# Fitting a nanobody to a Streptomycetaceae anti-anti-sigma factor

How can a binder cover an oily patch while satisfying the polar groups around it? That is the problem posed by this largely helical site on a Streptomycetaceae anti-anti-sigma factor, where leucine, valine and phenylalanine lie beside serine, histidine and charged residues.

Target: MSQVSFAVRRGGGGAGPVVLALTGDIDRDESVVLAEAAASVGEGDRDLRVDLSGVRFMDSSGLHFLVALRNEAEARGARFSLSGVRPQAARLVRLVGLEDFLGLPPETRSA

Starting nanobody: QVQLVESGGGLVQPGRSLRLSCAASGYTESILLMAWYRQAPGKQRELVASINIVGKINYADSVKGRFTISRDNGKNTVYLQMNSLKPEDTAVYYCNVDRSDYWGQGTQVTVSS

Folding the sequences together gives this model.
Amino acid sequence: MSQVSFAVRRGGGGAGPVVLALTGDIDRDESVVLAEAAASVGEGDRDLRVDLSGVRFMDSSGLHFLVALRNEAEARGARFSLSGVRPQAARLVRLVGLEDFLGLPPETRSA
Amino acid sequence: QVQLVESGGGLVQPGRSLRLSCAASGYTESILLMAWYRQAPGKQRELVASINIVGKINYADSVKGRFTISRDNGKNTVYLQMNSLKPEDTAVYYCNVDRSDYWGQGTQVTVSS
């Protein structure tokens, strides 16, 4: 059923951000897994980093998920960041003007 | 299947106002970016205003302070309030979603004495 999975890493001794690593394709059929992931990182005072290096595809439901996570982190005083954003996801973020909101670096030309 | 229906255009005198509406249907979730473009005869289509799902708004310099974009987050509807209209605002106005290649028929705005 699920085409995406997640893992949460908290670092030894509580150092650094909580890292939510997603792997697979994200679409609206994955809402249950995404809700579980959000619940797993939705508390505490540590910053949140979402690692998208395992995500080759996402649609607008993936963006709604990231917006919600960013808003929830900011509401509890934590910083939100992304890492490992692949080209398809980066293009989607920029297409709809969310690059500054989600913290995506400025677009650079590839070779 | 997606449909975009623009409305609210017309013929008005300079200095008057119009309010454009665009209803987007065939979407199952809120649209991430909604925008108005316009195209005058012999010119390229240009961005007039955009608003995304988090409320980030952009305007073309030529309309800042005169036009206001807004959206109804629950209905996938975008509006353009156009005040202090000038003859150079004459164009067909199109709405667009997510910077797609899909375009409706648009609505004509003509500003003339």

All structures and binding outcomes here come from computed models, not measurements. Numbering runs sequentially along each chain, without an antibody scheme. Every change is in the nanobody, whose binding loops are CDR1, CDR2 and CDR3, and each mutant is built on and compared with the best design so far.

## 1. How does L32V+V54W fare?

Prediction: It scores far below the starting design, with no reliable placement on the target. Leu32 in CDR1 rests against target Ser60, Leu63, His64 and Val96, while Val54 in CDR2 meets target Val67, Leu98 and Phe101. Shortening the first may leave a gap, and enlarging the second may cause crowding.

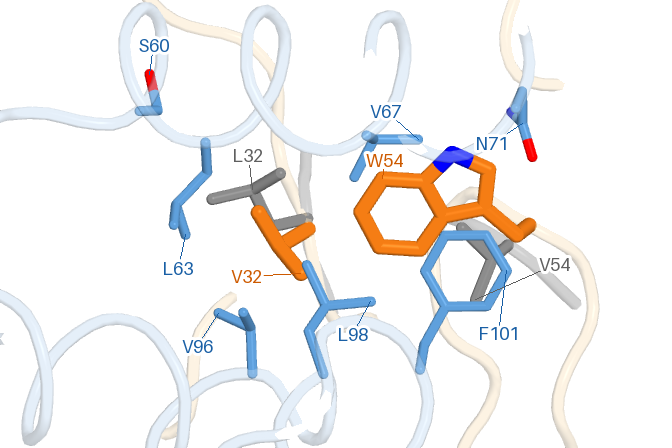
L32V+V54W is laid onto the earlier pose near target Leu63, Val96 and Phe101, with old side chains gray, new ones orange and target residues blue. The close-ups each come from a single predicted structure, whose polar contacts are dashed; some don't hold up in repeat predictions, and the text doesn't count them.

## 2. What does T28S+L32I+K56M do?

Prediction: This mutant is predicted to diminish binding, and its pose is uncertain. Thr28 in CDR1 hydrogen-bonds to target Arg28, and Lys56 in CDR2 grazes target Gly97 and Asp100. Serine keeps a hydroxyl, but methionine drops a charge, and isoleucine branches closer to the backbone than leucine, which may spoil the fit at position 32.

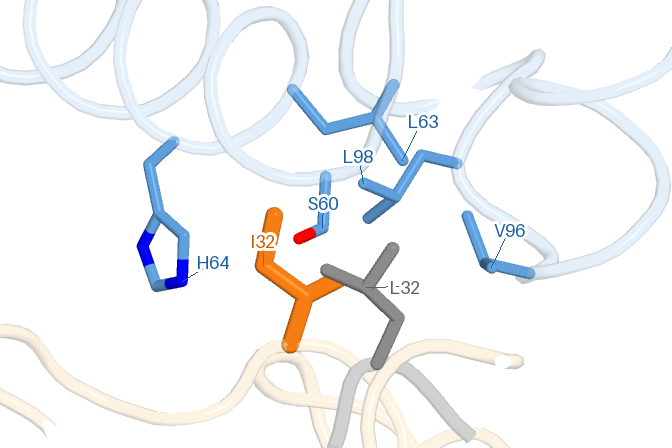
L32I is shown with target Ser60, Leu63, His64 and Val96.

## 3. Where does T28Q+R99G land?

Prediction: It scores above the starting design and becomes the best design so far. The contacts do not explain the gain. Gln28 only brushes target Arg28, where threonine made a hydrogen bond, and Gly99 in CDR3 gives up most of arginine's contact with target Leu95.

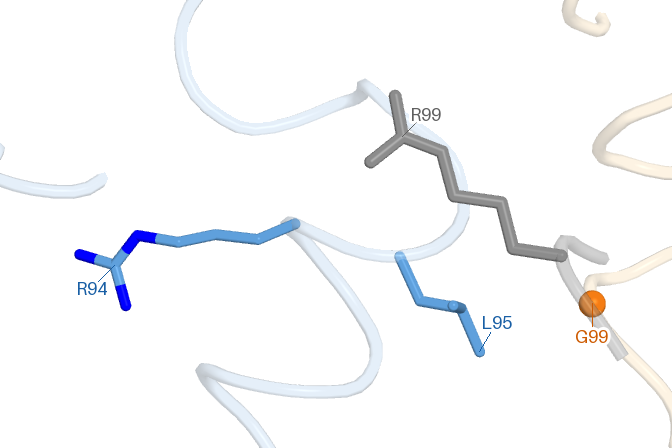
R99G is shown beside target Arg94 and Leu95.

## 4. What follows from I53E+D98S?

Prediction: The mutant falls far below the best design so far and has no dependable pose. Ile53 in CDR2 lightly contacts target His64 and Leu98, and Asp98 in CDR3 skims target Ser60, Leu95 and Val96. Glutamate at 53 would bring a charge to a nonpolar surface, a plausible cost.

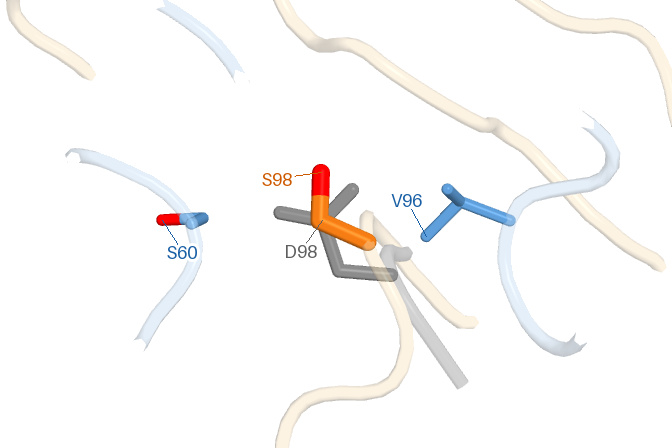
D98S is shown with target Ser60 and Val96.

## 5. How does L32D+D98S compare?

Prediction: The pair is predicted to diminish binding. Asp32, branched like leucine, still meets target Leu63 and Val96 and now hydrogen-bonds to target Ser60 and His64. Ser98 only grazes target Leu95, while binder Ile53 and Val54 gain contact with target His64 and Val67, respectively. The new bonds may not repay the cost of burying a carboxylate. Since D98S can coexist with a defined pose, I53E looks the likelier problem in mutant 4.

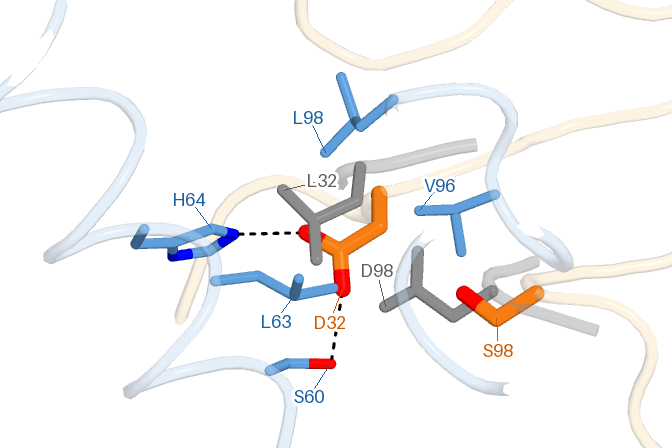
L32D+D98S is shown with target Ser60, Leu63, His64 and Val96.

## 6. What happens with L32S+N52L?

Prediction: It scores far below the best design so far, and the model cannot place it with confidence. Asn52 in CDR2 hydrogen-bonds to the target backbone at Val96 and Gly97, which a leucine side chain cannot do. Serine at 32 also removes most of the hydrocarbon that covers target Leu63 and Val96.

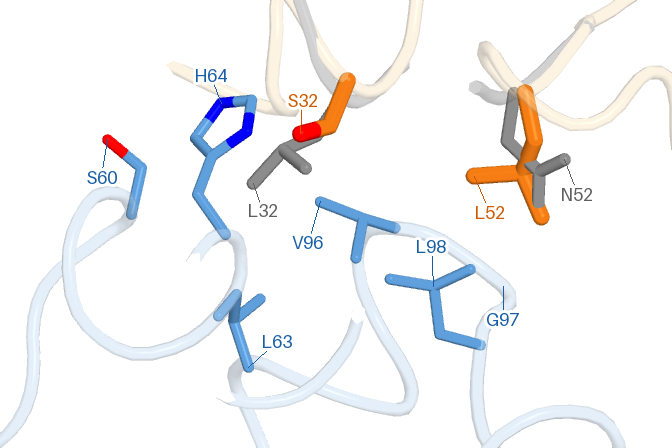
L32S+N52L is laid onto the earlier pose near target Leu63, Val96 and Gly97.

## 7. What does D98N+G99R bring?

Prediction: This mutant is predicted to boost binding and is carried forward. The restored Arg99 lies against target Leu95 and hydrogen-bonds to its backbone, suggesting a use for both its long stem and its polar tip. Asn98 sheds a charge and stays in light contact with target Ser60 and Leu95.

CDR1 adjusts too. Binder Ser30 moves its backbone hydrogen bond from target His64 to Ser60 and nestles against both, while binder Glu29 loses contact with His64. Neither change can be credited alone.

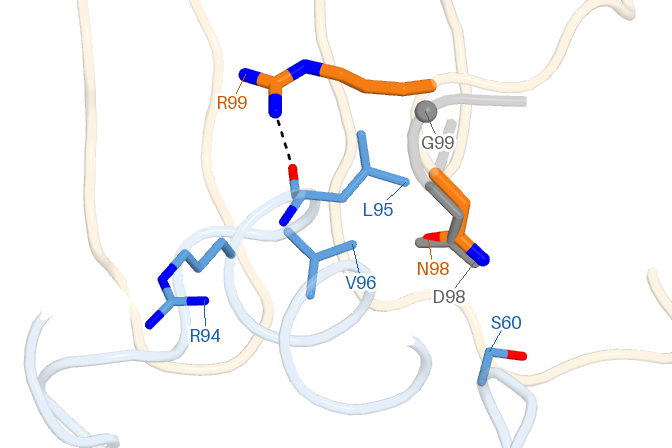
D98N+G99R is shown with target Ser60, Arg94, Leu95 and Val96.

## 8. How does L32Y+V54M perform?

Prediction: A large drop puts it below the best design so far, without a credible pose. Tyrosine may be too bulky for Leu32's place between target Leu63 and Val96. Methionine is nonpolar, but longer and more flexible than the valine that sits against target Leu98 and Phe101.

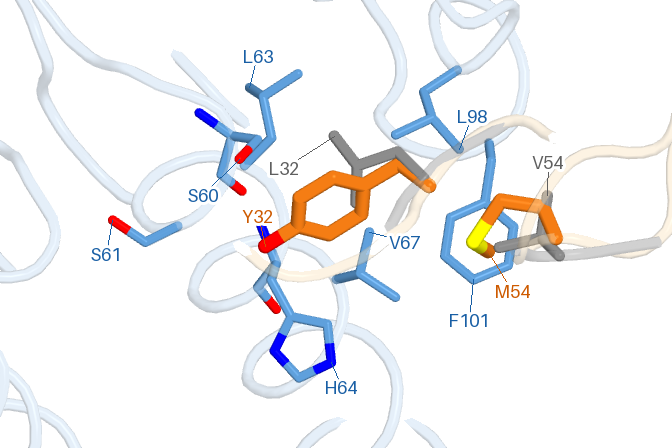
L32Y+V54M is laid onto the earlier pose near target Leu63, His64, Leu98 and Phe101.

## 9. What is the effect of L32Y+L33N?

Prediction: The mutant is predicted to diminish binding sharply, and its placement is unresolved. Binder Leu32 and Leu33, neighbors in CDR1, both cover target Val96. An aromatic ring and a polar amide probably match that small hydrophobic side chain less well than leucines do.

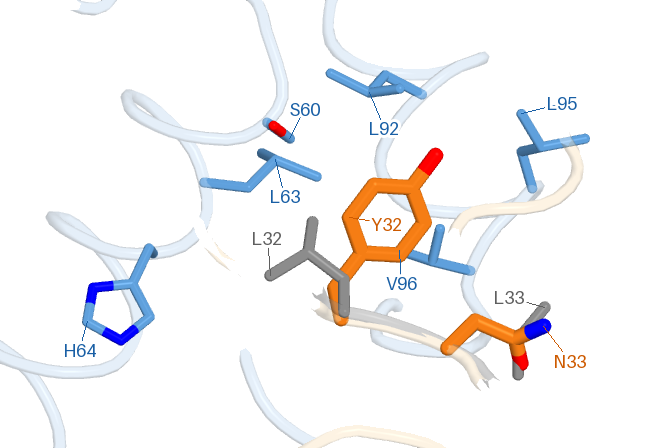
L32Y+L33N is laid onto the earlier pose near target Leu63, Leu95 and Val96.

## 10. Where does L33V+N52Y stand?

Prediction: It scores far below the best design so far, with no trustworthy pose. Valine shortens the reach of position 33 toward target Val96. Tyrosine can hydrogen-bond, but its hydroxyl sits much farther out than the amide of Asn52 and probably cannot serve the same target backbone groups.

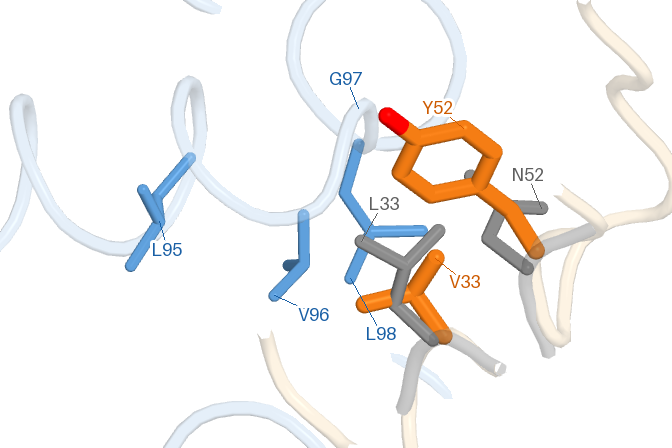
L33V+N52Y is laid onto the earlier pose near target Val96 and Gly97.

## 11. What comes of V54L+R99E?

Prediction: These changes are predicted to diminish binding greatly, leaving the pose in doubt. Leucine alters the shape facing target Leu98 and Phe101. Glutamate reverses the charge at binder position 99 and cannot donate a hydrogen bond, so it would likely lose arginine's link to the backbone of target Leu95.

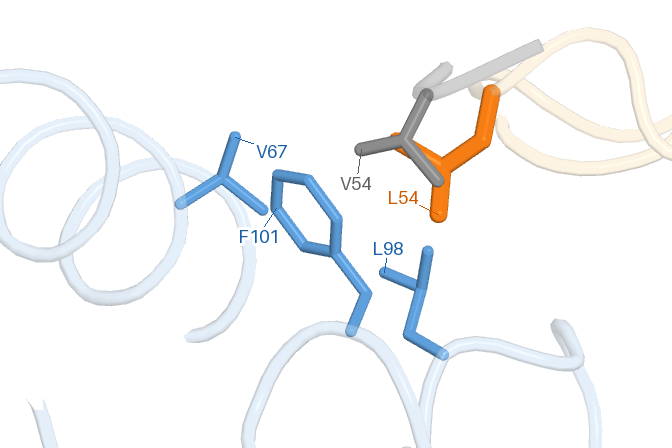
V54L is shown with target Val67, Leu98 and Phe101.

## 12. How does S30N+K56R+R99M turn out?

Prediction: The mutant scores far below the best design so far and finds no convincing placement. Asparagine enlarges Ser30, next to target Ser60 and His64. Lys56 by now forms a salt bridge with target Glu99, and arginine keeps the charge with a different geometry. Methionine lacks the tip that binder Arg99 offers to target Leu95. The contacts single out no cause.

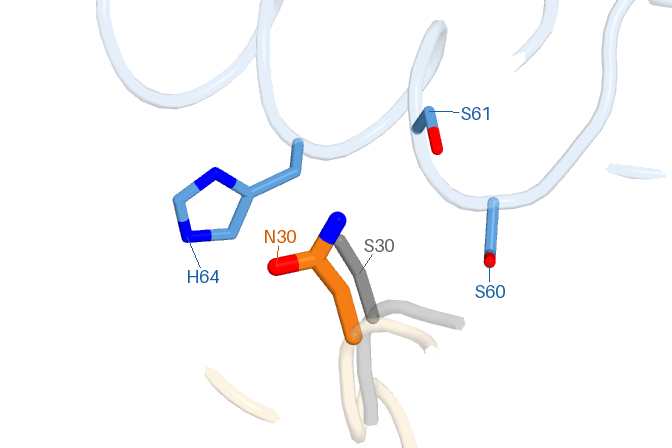
S30N is shown with target Ser60, Ser61 and His64.

## 13. What does L32M+N52L yield?

Prediction: It is predicted to diminish binding steeply, with no settled pose. Unlike serine in mutant 6, methionine keeps position 32 hydrophobic, yet the result is similar. That casts suspicion on the shared loss of Asn52's bonds to target Val96 and Gly97, though Leu32 is replaced in both mutants.

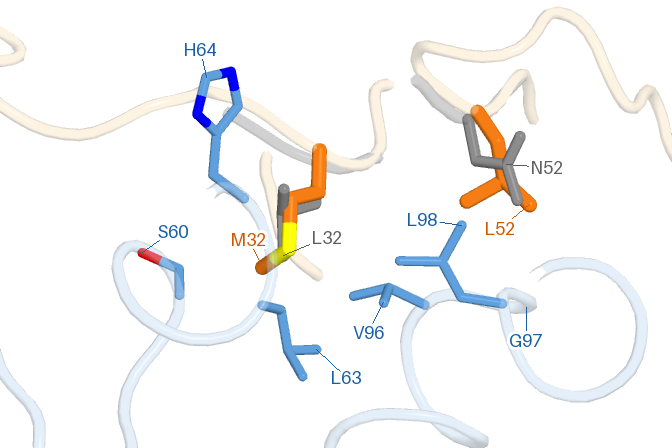
L32M+N52L is laid onto the earlier pose near target Leu63, Val96 and Gly97.

## 14. How does E29Y+L32P score?

Prediction: It lands far below the best design so far, and its binding mode is unclear. Glu29 in CDR1 makes only glancing contact with target Arg28 and Ser60, so tyrosine has little to disrupt directly. Proline is the likelier liability, since it restricts the loop backbone and lacks leucine's reach toward target Leu63.

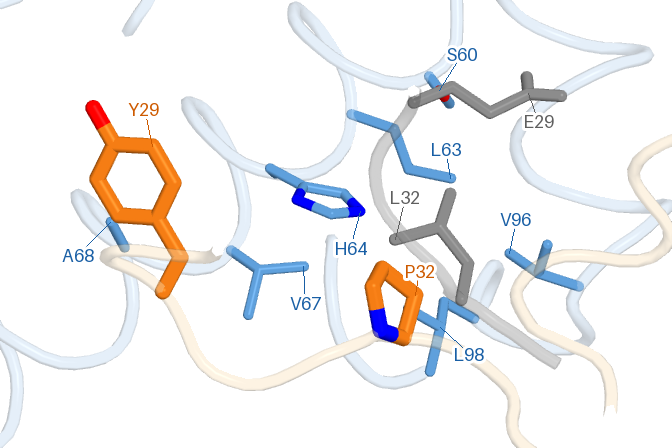
E29Y+L32P is shown with target Ser60, Leu63, His64 and Val96.

## 15. What results from I53T+V54I+R99G?

Prediction: This mutant scores below the best design so far. Thr53 still meets target Leu98, and Ile54, branched near the backbone like valine, still meets target Leu98 and Phe101. The clearest loss is at Gly99, which makes no hydrogen bond to target Leu95 and hardly reaches it. That may explain the decline, although glycine was part of the gain in mutant 3, where the outgoing arginine lacked this bond.

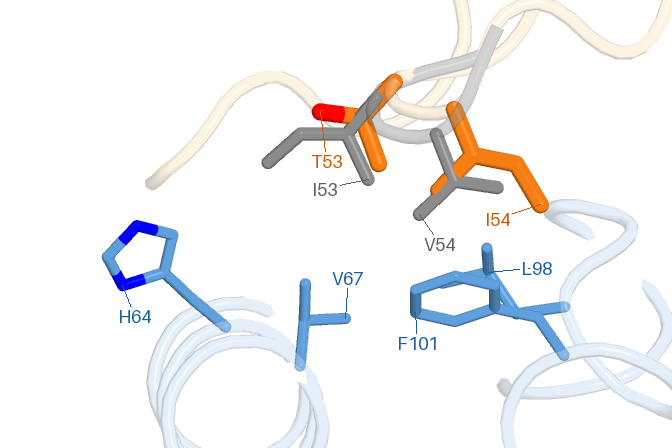
I53T+V54I is shown with target His64, Val67, Leu98 and Phe101.

## 16. What does E29Q+S30F+N98H do?

Prediction: The trio is predicted to boost binding and is kept. Phe30 retains the backbone hydrogen bond to target Ser60 and lies against target Ser61 and His64. His98 makes firm contact with target Val96, while Gln29 stays peripheral. Binder Gln28 loses a hydrogen bond to target Arg28, and binder Leu32 loses contact with His64. The added rings may more than compensate by covering more surface, though their effects are not separated.

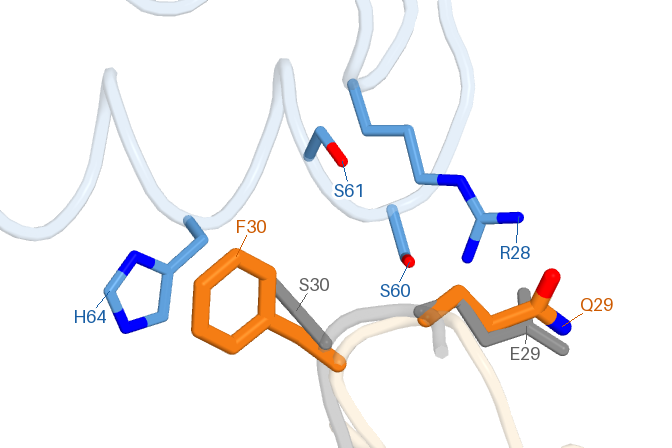
E29Q+S30F is shown with target Arg28, Ser60, Ser61 and His64.

## What does this target want from a binder?

Mutant 16 is the best overall, scoring far above the start with a confidently modelled interface. Its net changes are T28Q+E29Q+S30F+D98H, with Arg99 removed and then restored.

Final nanobody: QVQLVESGGGLVQPGRSLRLSCAASGYQQFILLMAWYRQAPGKQRELVASINIVGKINYADSVKGRFTISRDNGKNTVYLQMNSLKPEDTAVYYCNVHRSDYWGQGTQVTVSS

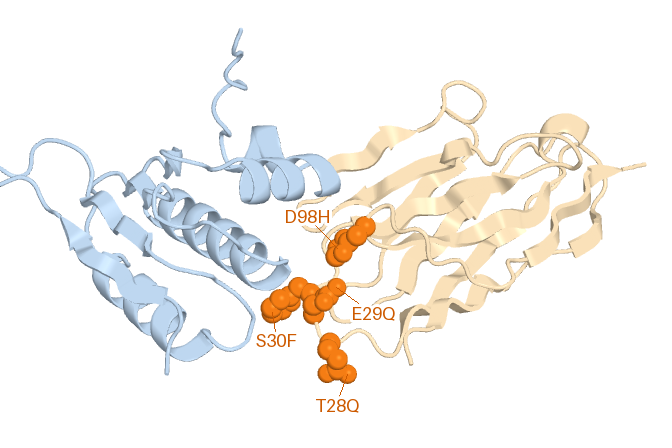
The final complex shows the target in pale blue and the binder in pale orange, with side chains that differ from the start as orange spheres.

The predictions favor a hydrophobic center of moderately sized side chains. Binder Leu32 covers target Ser60, Leu63 and Val96, binder Leu33 adds to the cover on Val96, and binder Val54 meets target Val67, Leu98 and Phe101. Rings appear welcome beside this center, with binder Phe30 on target Ser61 and His64, and binder His98 on target Val96.

They also favor well-placed polar partners: the short amide of binder Asn52 for the target backbone at Val96 and Gly97, binder Arg99 for the backbone of target Leu95, and binder Lys56 for target Glu99. Binder residues 28 and 30 use their own backbones to bond to target Arg28 and Ser60, respectively.

The predictions argue against replacing binder Leu32, Leu33 or Asn52, enlarging Val54, or putting acids at binder positions 53 and 99. Every mutant that does so scores lower, but each carries several changes, so these cautions rest on inference.